# Designing a minibinder for a YokE-like PH domain

The target is a YokE-like PH domain-containing protein from Bacillaceae.

Target sequence: MNRKITLQQDENVLSSLTGLFESFDGMQNVYFGDLFLTNKRIFVVSNKLINVKVSLWFEGEKVGNVGHSKLIVGEHRITVRWTYKGNLHHFMKTFQQLNVNA

Starting binder: SLEEEIGFARWLAENYDDISAFLAEKEREIARAPVSDRKRRAVQRNIREELLILFTGRAIDRAANQ

Predicted starting complex, target first:
Amino acid sequence: MNRKITLQQDENVLSSLTGLFESFDGMQNVYFGDLFLTNKRIFVVSNKLINVKVSLWFEGEKVGNVGHSKLIVGEHRITVRWTYKGNLHHFMKTFQQLNVNA
Amino acid sequence: SLEEEIGFARWLAENYDDISAFLAEKEREIARAPVSDRKRRAVQRNIREELLILFTGRAIDRAANQ
């Protein structure tokens, strides 16, 4: 049983946030945890009692942002409501610069 | 680590009122939403559980700052 997701070859973590996020993919949810931005995906980790790990891969998906706090990857929408660790502006700028679908 | 737990607890204490107000508003929003009762209860449970997790972090902060 893997307790974390292994990075792929040629995959690097470019930025990360810890904080309170609001997500919507047909159900509105709020969670405290981590977002890891890599060159290939947004990797979501819940830091509390539920050990949830979800990969939102960019390949084949519509990817974009709304303002300085909302991410769109396919049908997933993540809004950063509060940050505890990390730099939101750097995270969002890196996400914007990266997200031309190859 | 203890330093991460202290930092989290302090951050939570500084933001608790605002986060609580946000979650209360989200609960009011879902109460009005045109969704099934099953979905409404699931979202309300998520909001209440997240409050509990955050409140537990605040209890740790008080202990660590003594």
């Amino acid at each position: 049983m893997n307790r974390k997701i292994t990075l792929q070859q040629d995959e690097n973590v470019l930025s990360s946030l810890t904080g309170l996020f609001e997500s919507f993919d047909g159900m509105q949810n709020v969670y405290f945890g981590d977002l890891f931005l890599t060159n290939k995906r947004i990797f979501v980790v819940s830091n509390k009692l539920i050990n949830v790990k979800v990969s939102l891969w960019f390949e084949g998906e519509k990817v974009g942002n709304v303002g300085h706090s909302k991410l769109i990857v396919g049908e997933h929408r993540i809004t950063v409501r509060w940050t505890y660790k990390g730099n939101l502006h750097h995270f969002m700028k890196t996400f914007q610069q990266l997200n031309v679908n190859a | 680590s203890l330093e991460e737990e202290i930092g989290f607890a302090r951050w939570l204490a500084e933001n608790y009122d605002d986060i609580s107000a946000f979650l209360a508003e989200k609960e009011r929003e879902i109460a009005r939403a045109p969704v099934s009762d099953r979905k409404r209860r699931a979202v309300q449970r998520n909001i209440r559980e997240e409050l509990l997790i955050l409140f537990t972090g605040r209890a740790i902060d008080r202990a660590a700052n003594q």

Every structure and change in binding described here is predicted, not measured.

## Where the helices meet the target's strands

How does swapping the binder's glycine 7 to alanine, tryptophan 11 to phenylalanine and lysine 39 to glutamate affect the bound state? It is predicted to be greatly destabilised, with no reliable pose. In the parent sequence, Trp11 touches the target's Phe32, Trp82, Thr83 and Tyr84, Lys39 meets target Met27, and Gly7 grazes target Tyr84. No single swap can be blamed.

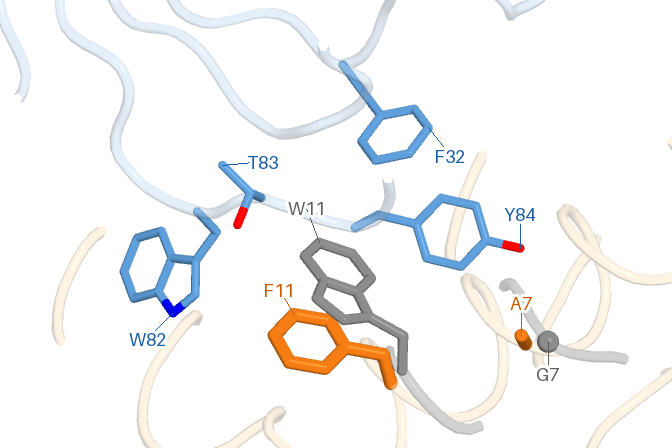
Tryptophan 11 to phenylalanine and glycine 7 to alanine on the parent pose, old side chains gray, new ones orange, and target Phe32, Trp82, Thr83 and Tyr84 blue. Only one of the repeated predictions is pictured each time, with dashes for its possible hydrogen bonds; the text goes by what most predictions agree on, which may be fewer bonds.

Does a variant with isoleucine 19 to glutamine and glutamate 50 to tryptophan bind more tightly or more loosely? Far more loosely, by prediction, and its placement is uncertain. Glutamine puts a polar group where isoleucine meets target Trp82, while tryptophan probably cannot replace glutamate's hydrogen bond to the target's Phe32 backbone.

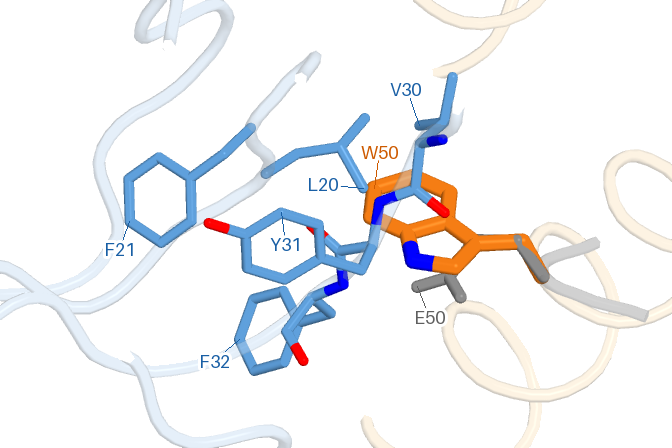
Glutamate 50 to tryptophan on the parent pose, with target Val30, Tyr31 and Phe32.

Do isoleucine 19 to arginine and isoleucine 53 to threonine strengthen the binder's hold? No, predicted binding gets much weaker, leaving no dependable complex. The isoleucines rest against the target's Trp82 and Lys48 respectively, and both replacements plausibly sacrifice hydrophobic contact.

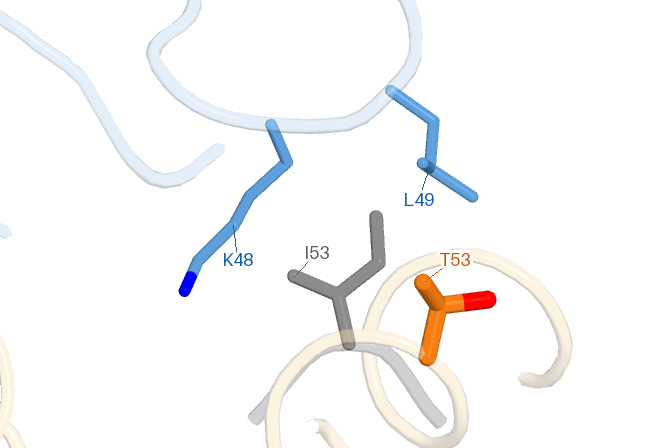
Isoleucine 53 to threonine on the parent pose, with target Lys48 and Leu49.

What do phenylalanine 8 to tyrosine, lysine 26 to asparagine and isoleucine 53 to glutamine do to the complex? They sharply destabilise it in the prediction, and no clear pose emerges. Asparagine cannot keep Lys26's salt bridge to target Glu22, and the other swaps add polarity where the parent sequence leans on target Phe32, Tyr84 and Lys48.

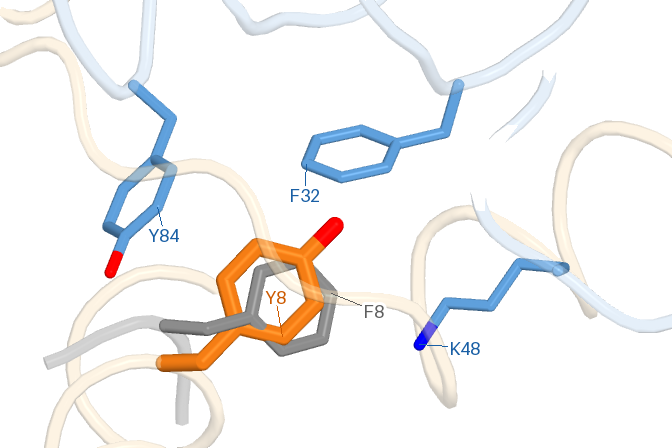
Phenylalanine 8 to tyrosine on the parent pose, with target Phe32, Lys48 and Tyr84.

Is binding tighter or looser with lysine 39 to methionine and leucine 54 to phenylalanine? It is expected to be much looser. One swap removes a charge beside target Met27, and the other enlarges a residue that only brushes target Phe32. Without a trustworthy pose, the cause stays unclear.

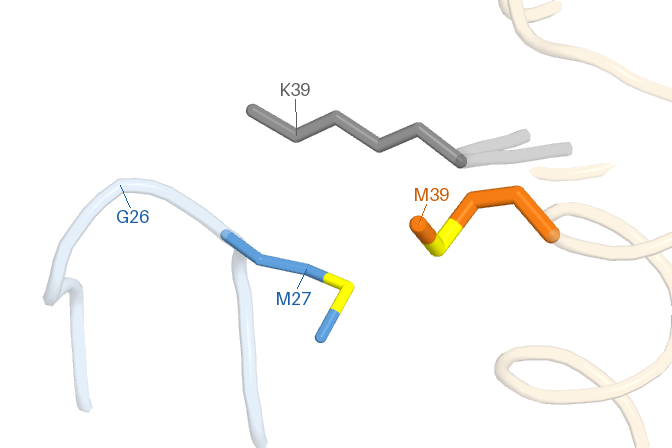
Lysine 39 to methionine, with target Gly26 and Met27.

Can phenylalanine 8 to isoleucine and isoleucine 53 to glutamate strengthen the grip? No, computed binding falls steeply, and the binder has no settled position. Phe8's ring lies against the target's Phe32 and Tyr84, a fit that branched isoleucine may not reproduce. Any attraction between the new glutamate and target Lys48 appears insufficient.

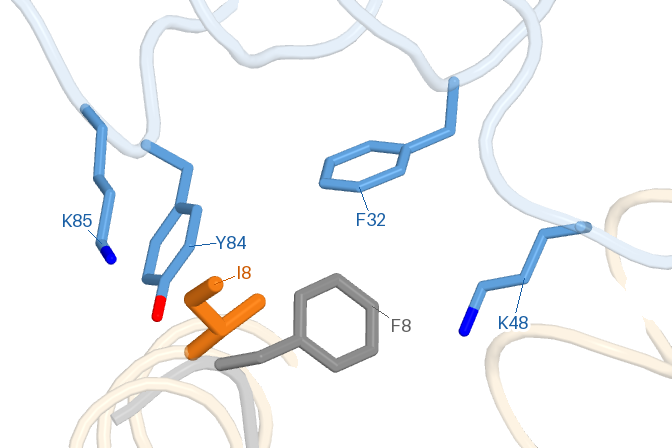
Phenylalanine 8 to isoleucine on the parent pose, with target Phe32, Lys48 and Tyr84.

How does the bound state respond to tryptophan 11 to valine and lysine 26 to tyrosine? It is modelled as far less stable, with no convincing arrangement. Valine is probably too small to span the target's aromatic patch of Phe32, Trp82 and Tyr84, and tyrosine forfeits the salt bridge to target Glu22.

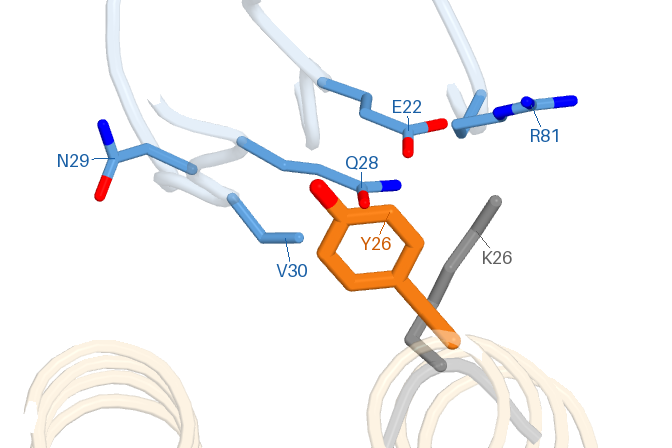
Lysine 26 to tyrosine on the parent pose, with target Glu22, Val30 and Arg81.

Do phenylalanine 8 to valine and leucine 23 to glycine tighten or loosen binding? They loosen predicted binding greatly, and the pose becomes uncertain. Both shrink side chains that touch the target, Phe8 at its Phe32 and Tyr84, Leu23 at its Val30. Glycine may also weaken the binder's first helix.

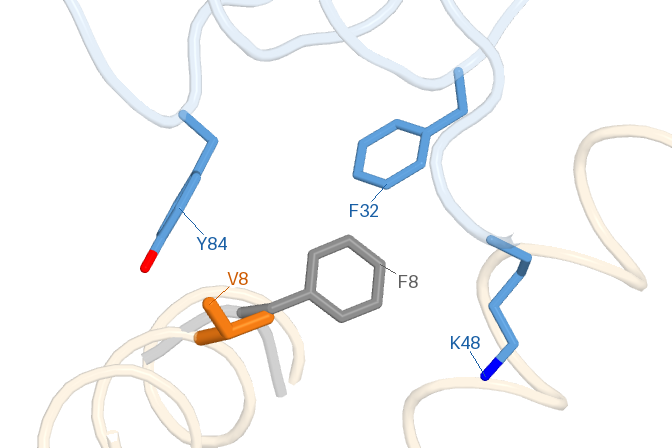
Phenylalanine 8 to valine, with target Phe32, Lys48 and Tyr84.

## The first helix and the aromatic patch

Do glycine 7 to alanine, tryptophan 11 to phenylalanine and alanine 24 to arginine strengthen the hold? Yes, predicted binding strengthens, and this variant becomes the parent sequence. Phe11 lacks tryptophan's contact with target Phe32 and its hydrogen bond to the target's Thr83 backbone, but binder Leu12 and Ile19 now reach that Phe32. Binder Asn46 gains a hydrogen bond to target Lys48, while binder Glu4, Asn15 and Ile53 lose contacts.

Ala7 only grazes target Tyr84 and Arg24 has no steady partner, so any benefit from them may be indirect. The first variant shares the swaps at 7 and 11, which suggests that gaining Arg24, keeping Lys39, or both make the difference.

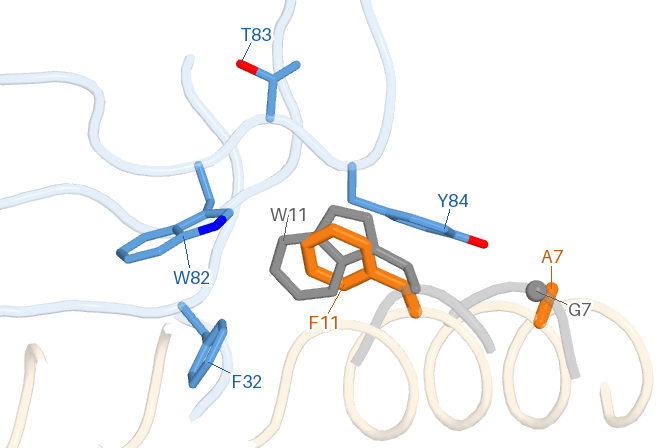
Tryptophan 11 to phenylalanine and glycine 7 to alanine, with target Phe32, Trp82, Thr83 and Tyr84.

What happens to the bound state with phenylalanine 11 to tryptophan and isoleucine 19 to methionine? It is predicted to be stabilised, and both swaps carry forward. The restored tryptophan adds target Gly19 and Phe32 to its contacts, while Met19 keeps isoleucine's partners, target Phe32 and Trp82. Binder Asn15 gains a hydrogen bond to target Trp82, though binder Phe8 leaves target Phe32. A broader ring and a flexible neighbour may together fill the patch better.

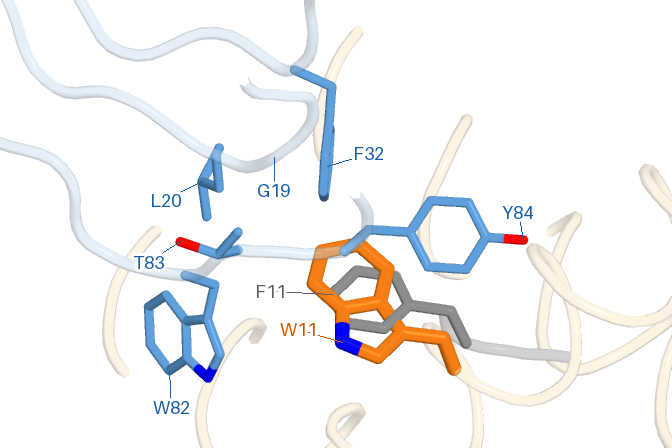
Phenylalanine 11 to tryptophan, with target Gly19, Phe32, Trp82 and Tyr84.

## The strand edge, the flanking rings and the outer surface

Does a variant with methionine 19 to threonine, asparagine 46 to leucine and isoleucine 53 to leucine bind more tightly or more loosely? Much more loosely, the prediction says, and in a different pose. Thr19 abandons the target's Phe32 and Trp82 for its Leu49, and Leu53 moves from target Phe32 to Leu49 and Ile50. Leu46 touches target Val30 but loses asparagine's hydrogen bond to its backbone, which may help align the binder.

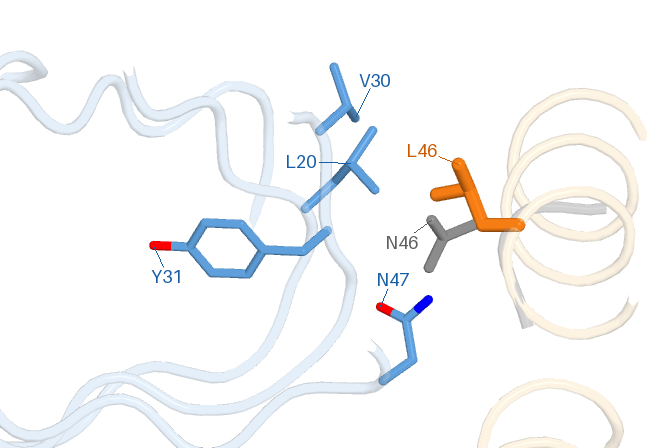
Asparagine 46 to leucine, the old binder laid onto the new pose, with target Val30, Tyr31 and Asn47.

Do arginine 24 to aspartate and phenylalanine 55 to histidine strengthen binding? No, predicted binding stays roughly where it is, and the parent sequence stands. Neither position has a steady target contact before or after, which probably explains why even a charge reversal is tolerated.

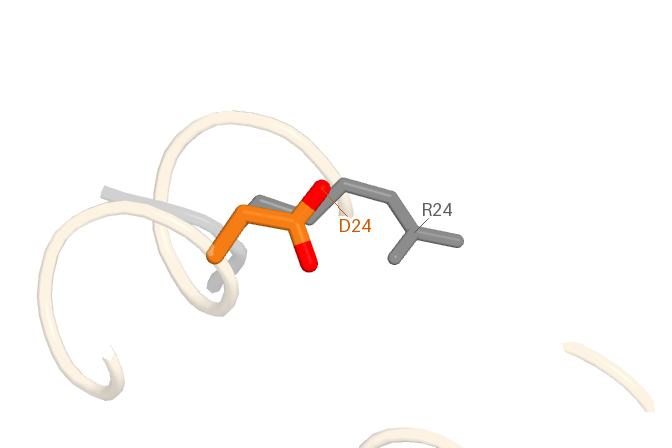
Arginine 24 to aspartate, with no target residue near enough to draw.

How do phenylalanine 8 to isoleucine and asparagine 15 to histidine affect the complex? The modelled complex is destabilised. Ile8 still touches target Tyr84 and His15 still touches target Trp82, but each loses its hydrogen bond to that partner. The bond at position 8 involves backbone, so the ring may help by positioning the helix.

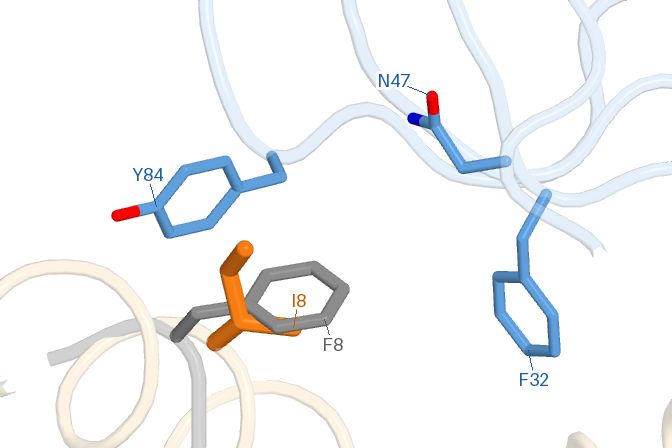
Phenylalanine 8 to isoleucine, with target Phe32, Asn47 and Tyr84.

Is the grip tighter or looser after phenylalanine 22 to asparagine and lysine 39 to arginine? It is computed to be far looser, with no credible pose. Phe22 nestles among the target's Leu20, Val30, Arg81 and Trp82, where small, polar asparagine seems a poor substitute. Arginine keeps the charge near target Met27, but could also contribute.

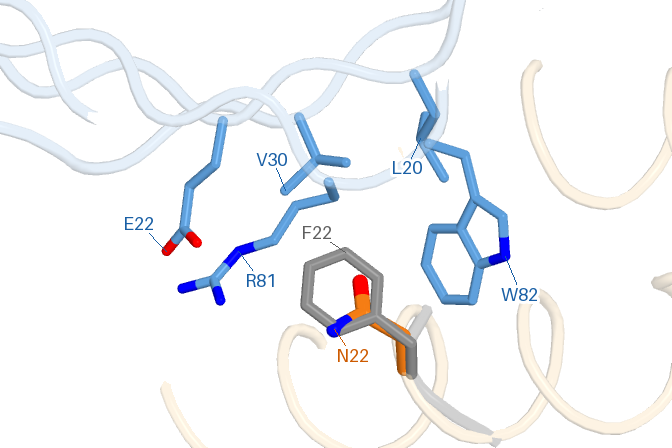
Phenylalanine 22 to asparagine on the parent pose, with target Leu20, Val30, Arg81 and Trp82.

Do phenylalanine 22 to tryptophan and glutamate 49 to methionine improve the hold? No, predicted binding gets much weaker. Trp22 keeps phenylalanine's partners and adds target Glu22, and binder Glu50 gains target Val30. However, Trp11 loses target Gly19, and Met49 loses a faint touch on target Leu49 and Ile50. These small shifts do not readily explain so large a drop.

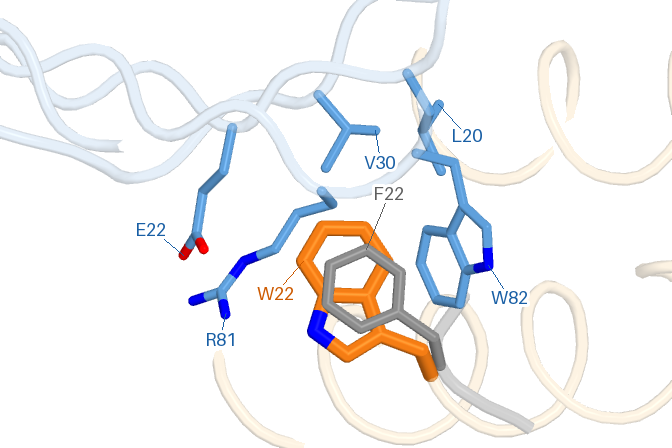
Phenylalanine 22 to tryptophan, with target Leu20, Glu22, Val30, Arg81 and Trp82.

What is the impact of glutamate 50 to threonine and phenylalanine 55 to histidine on the bound state? It is predicted to be stabilised, and both swaps are kept. Glu50 hydrogen-bonds to the target's Phe32 backbone, whereas the shorter Thr50 bonds to the backbone of target Val30 while still touching Phe32. Binder Phe8 regains target Phe32, Ala42 meets target Met27, and Phe22 loses target Val30. Threonine is the likelier contributor, since His55 has no steady contact and also appears in the neutral variant, but neither swap is tested alone.

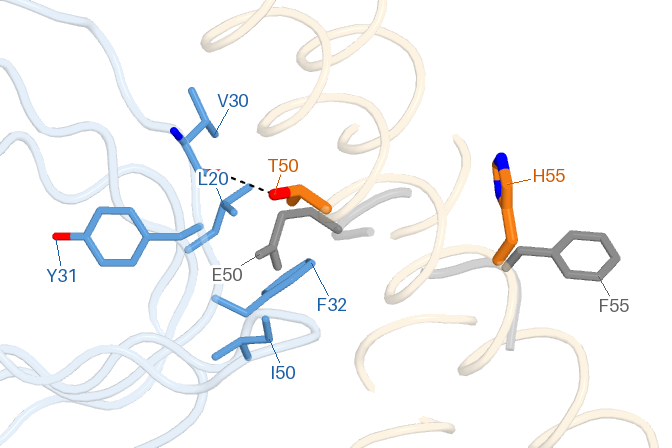
Glutamate 50 to threonine and phenylalanine 55 to histidine, with target Val30, Tyr31 and Phe32.

## The whole interface

The best design carries Ala7, Met19, Arg24, Thr50 and His55. It is predicted to bind far better than the start, with a confidently modelled interface.

Final sequence: SLEEEIAFARWLAENYDDMSAFLREKEREIARAPVSDRKRRAVQRNIRETLLILHTGRAIDRAANQ

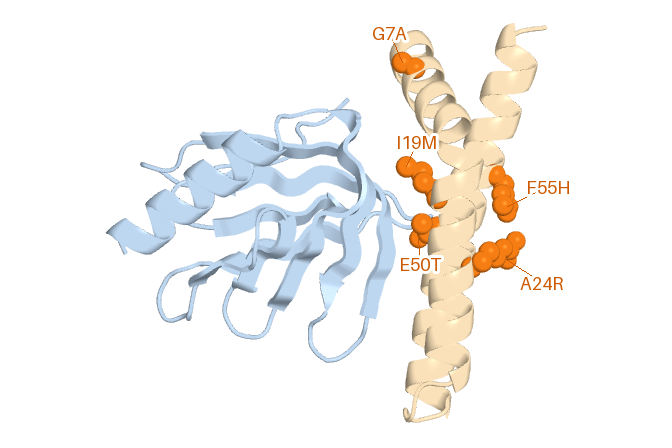
The final complex, target pale blue and binder pale orange, with side chains that differ from the start as orange spheres.

The predictions favor a hydrophobic first-helix face over the target's Phe32, Trp82 and Tyr84: phenylalanine at binder positions 8 and 22, an aromatic ring at 11, leucine at 12, and methionine or isoleucine at 19. The best design also keeps Leu23 against target Val30 and a positive Lys26 beside target Glu22.

On the second helix, they favor compact hydrogen-bonding side chains, Asn46 and Thr50, along the target's Val30 backbone. Nonpolar residues flank them, Ala42 and Val43 on target Met27 and Ile53 on target Phe32.

The swaps to avoid appear to be those that remove the rings at 8, 11 or 22, enlarge 22, make 19 or 53 polar, or give up the polar contacts at 26 and 46. Because every variant combines swaps, each of these preferences remains an inference.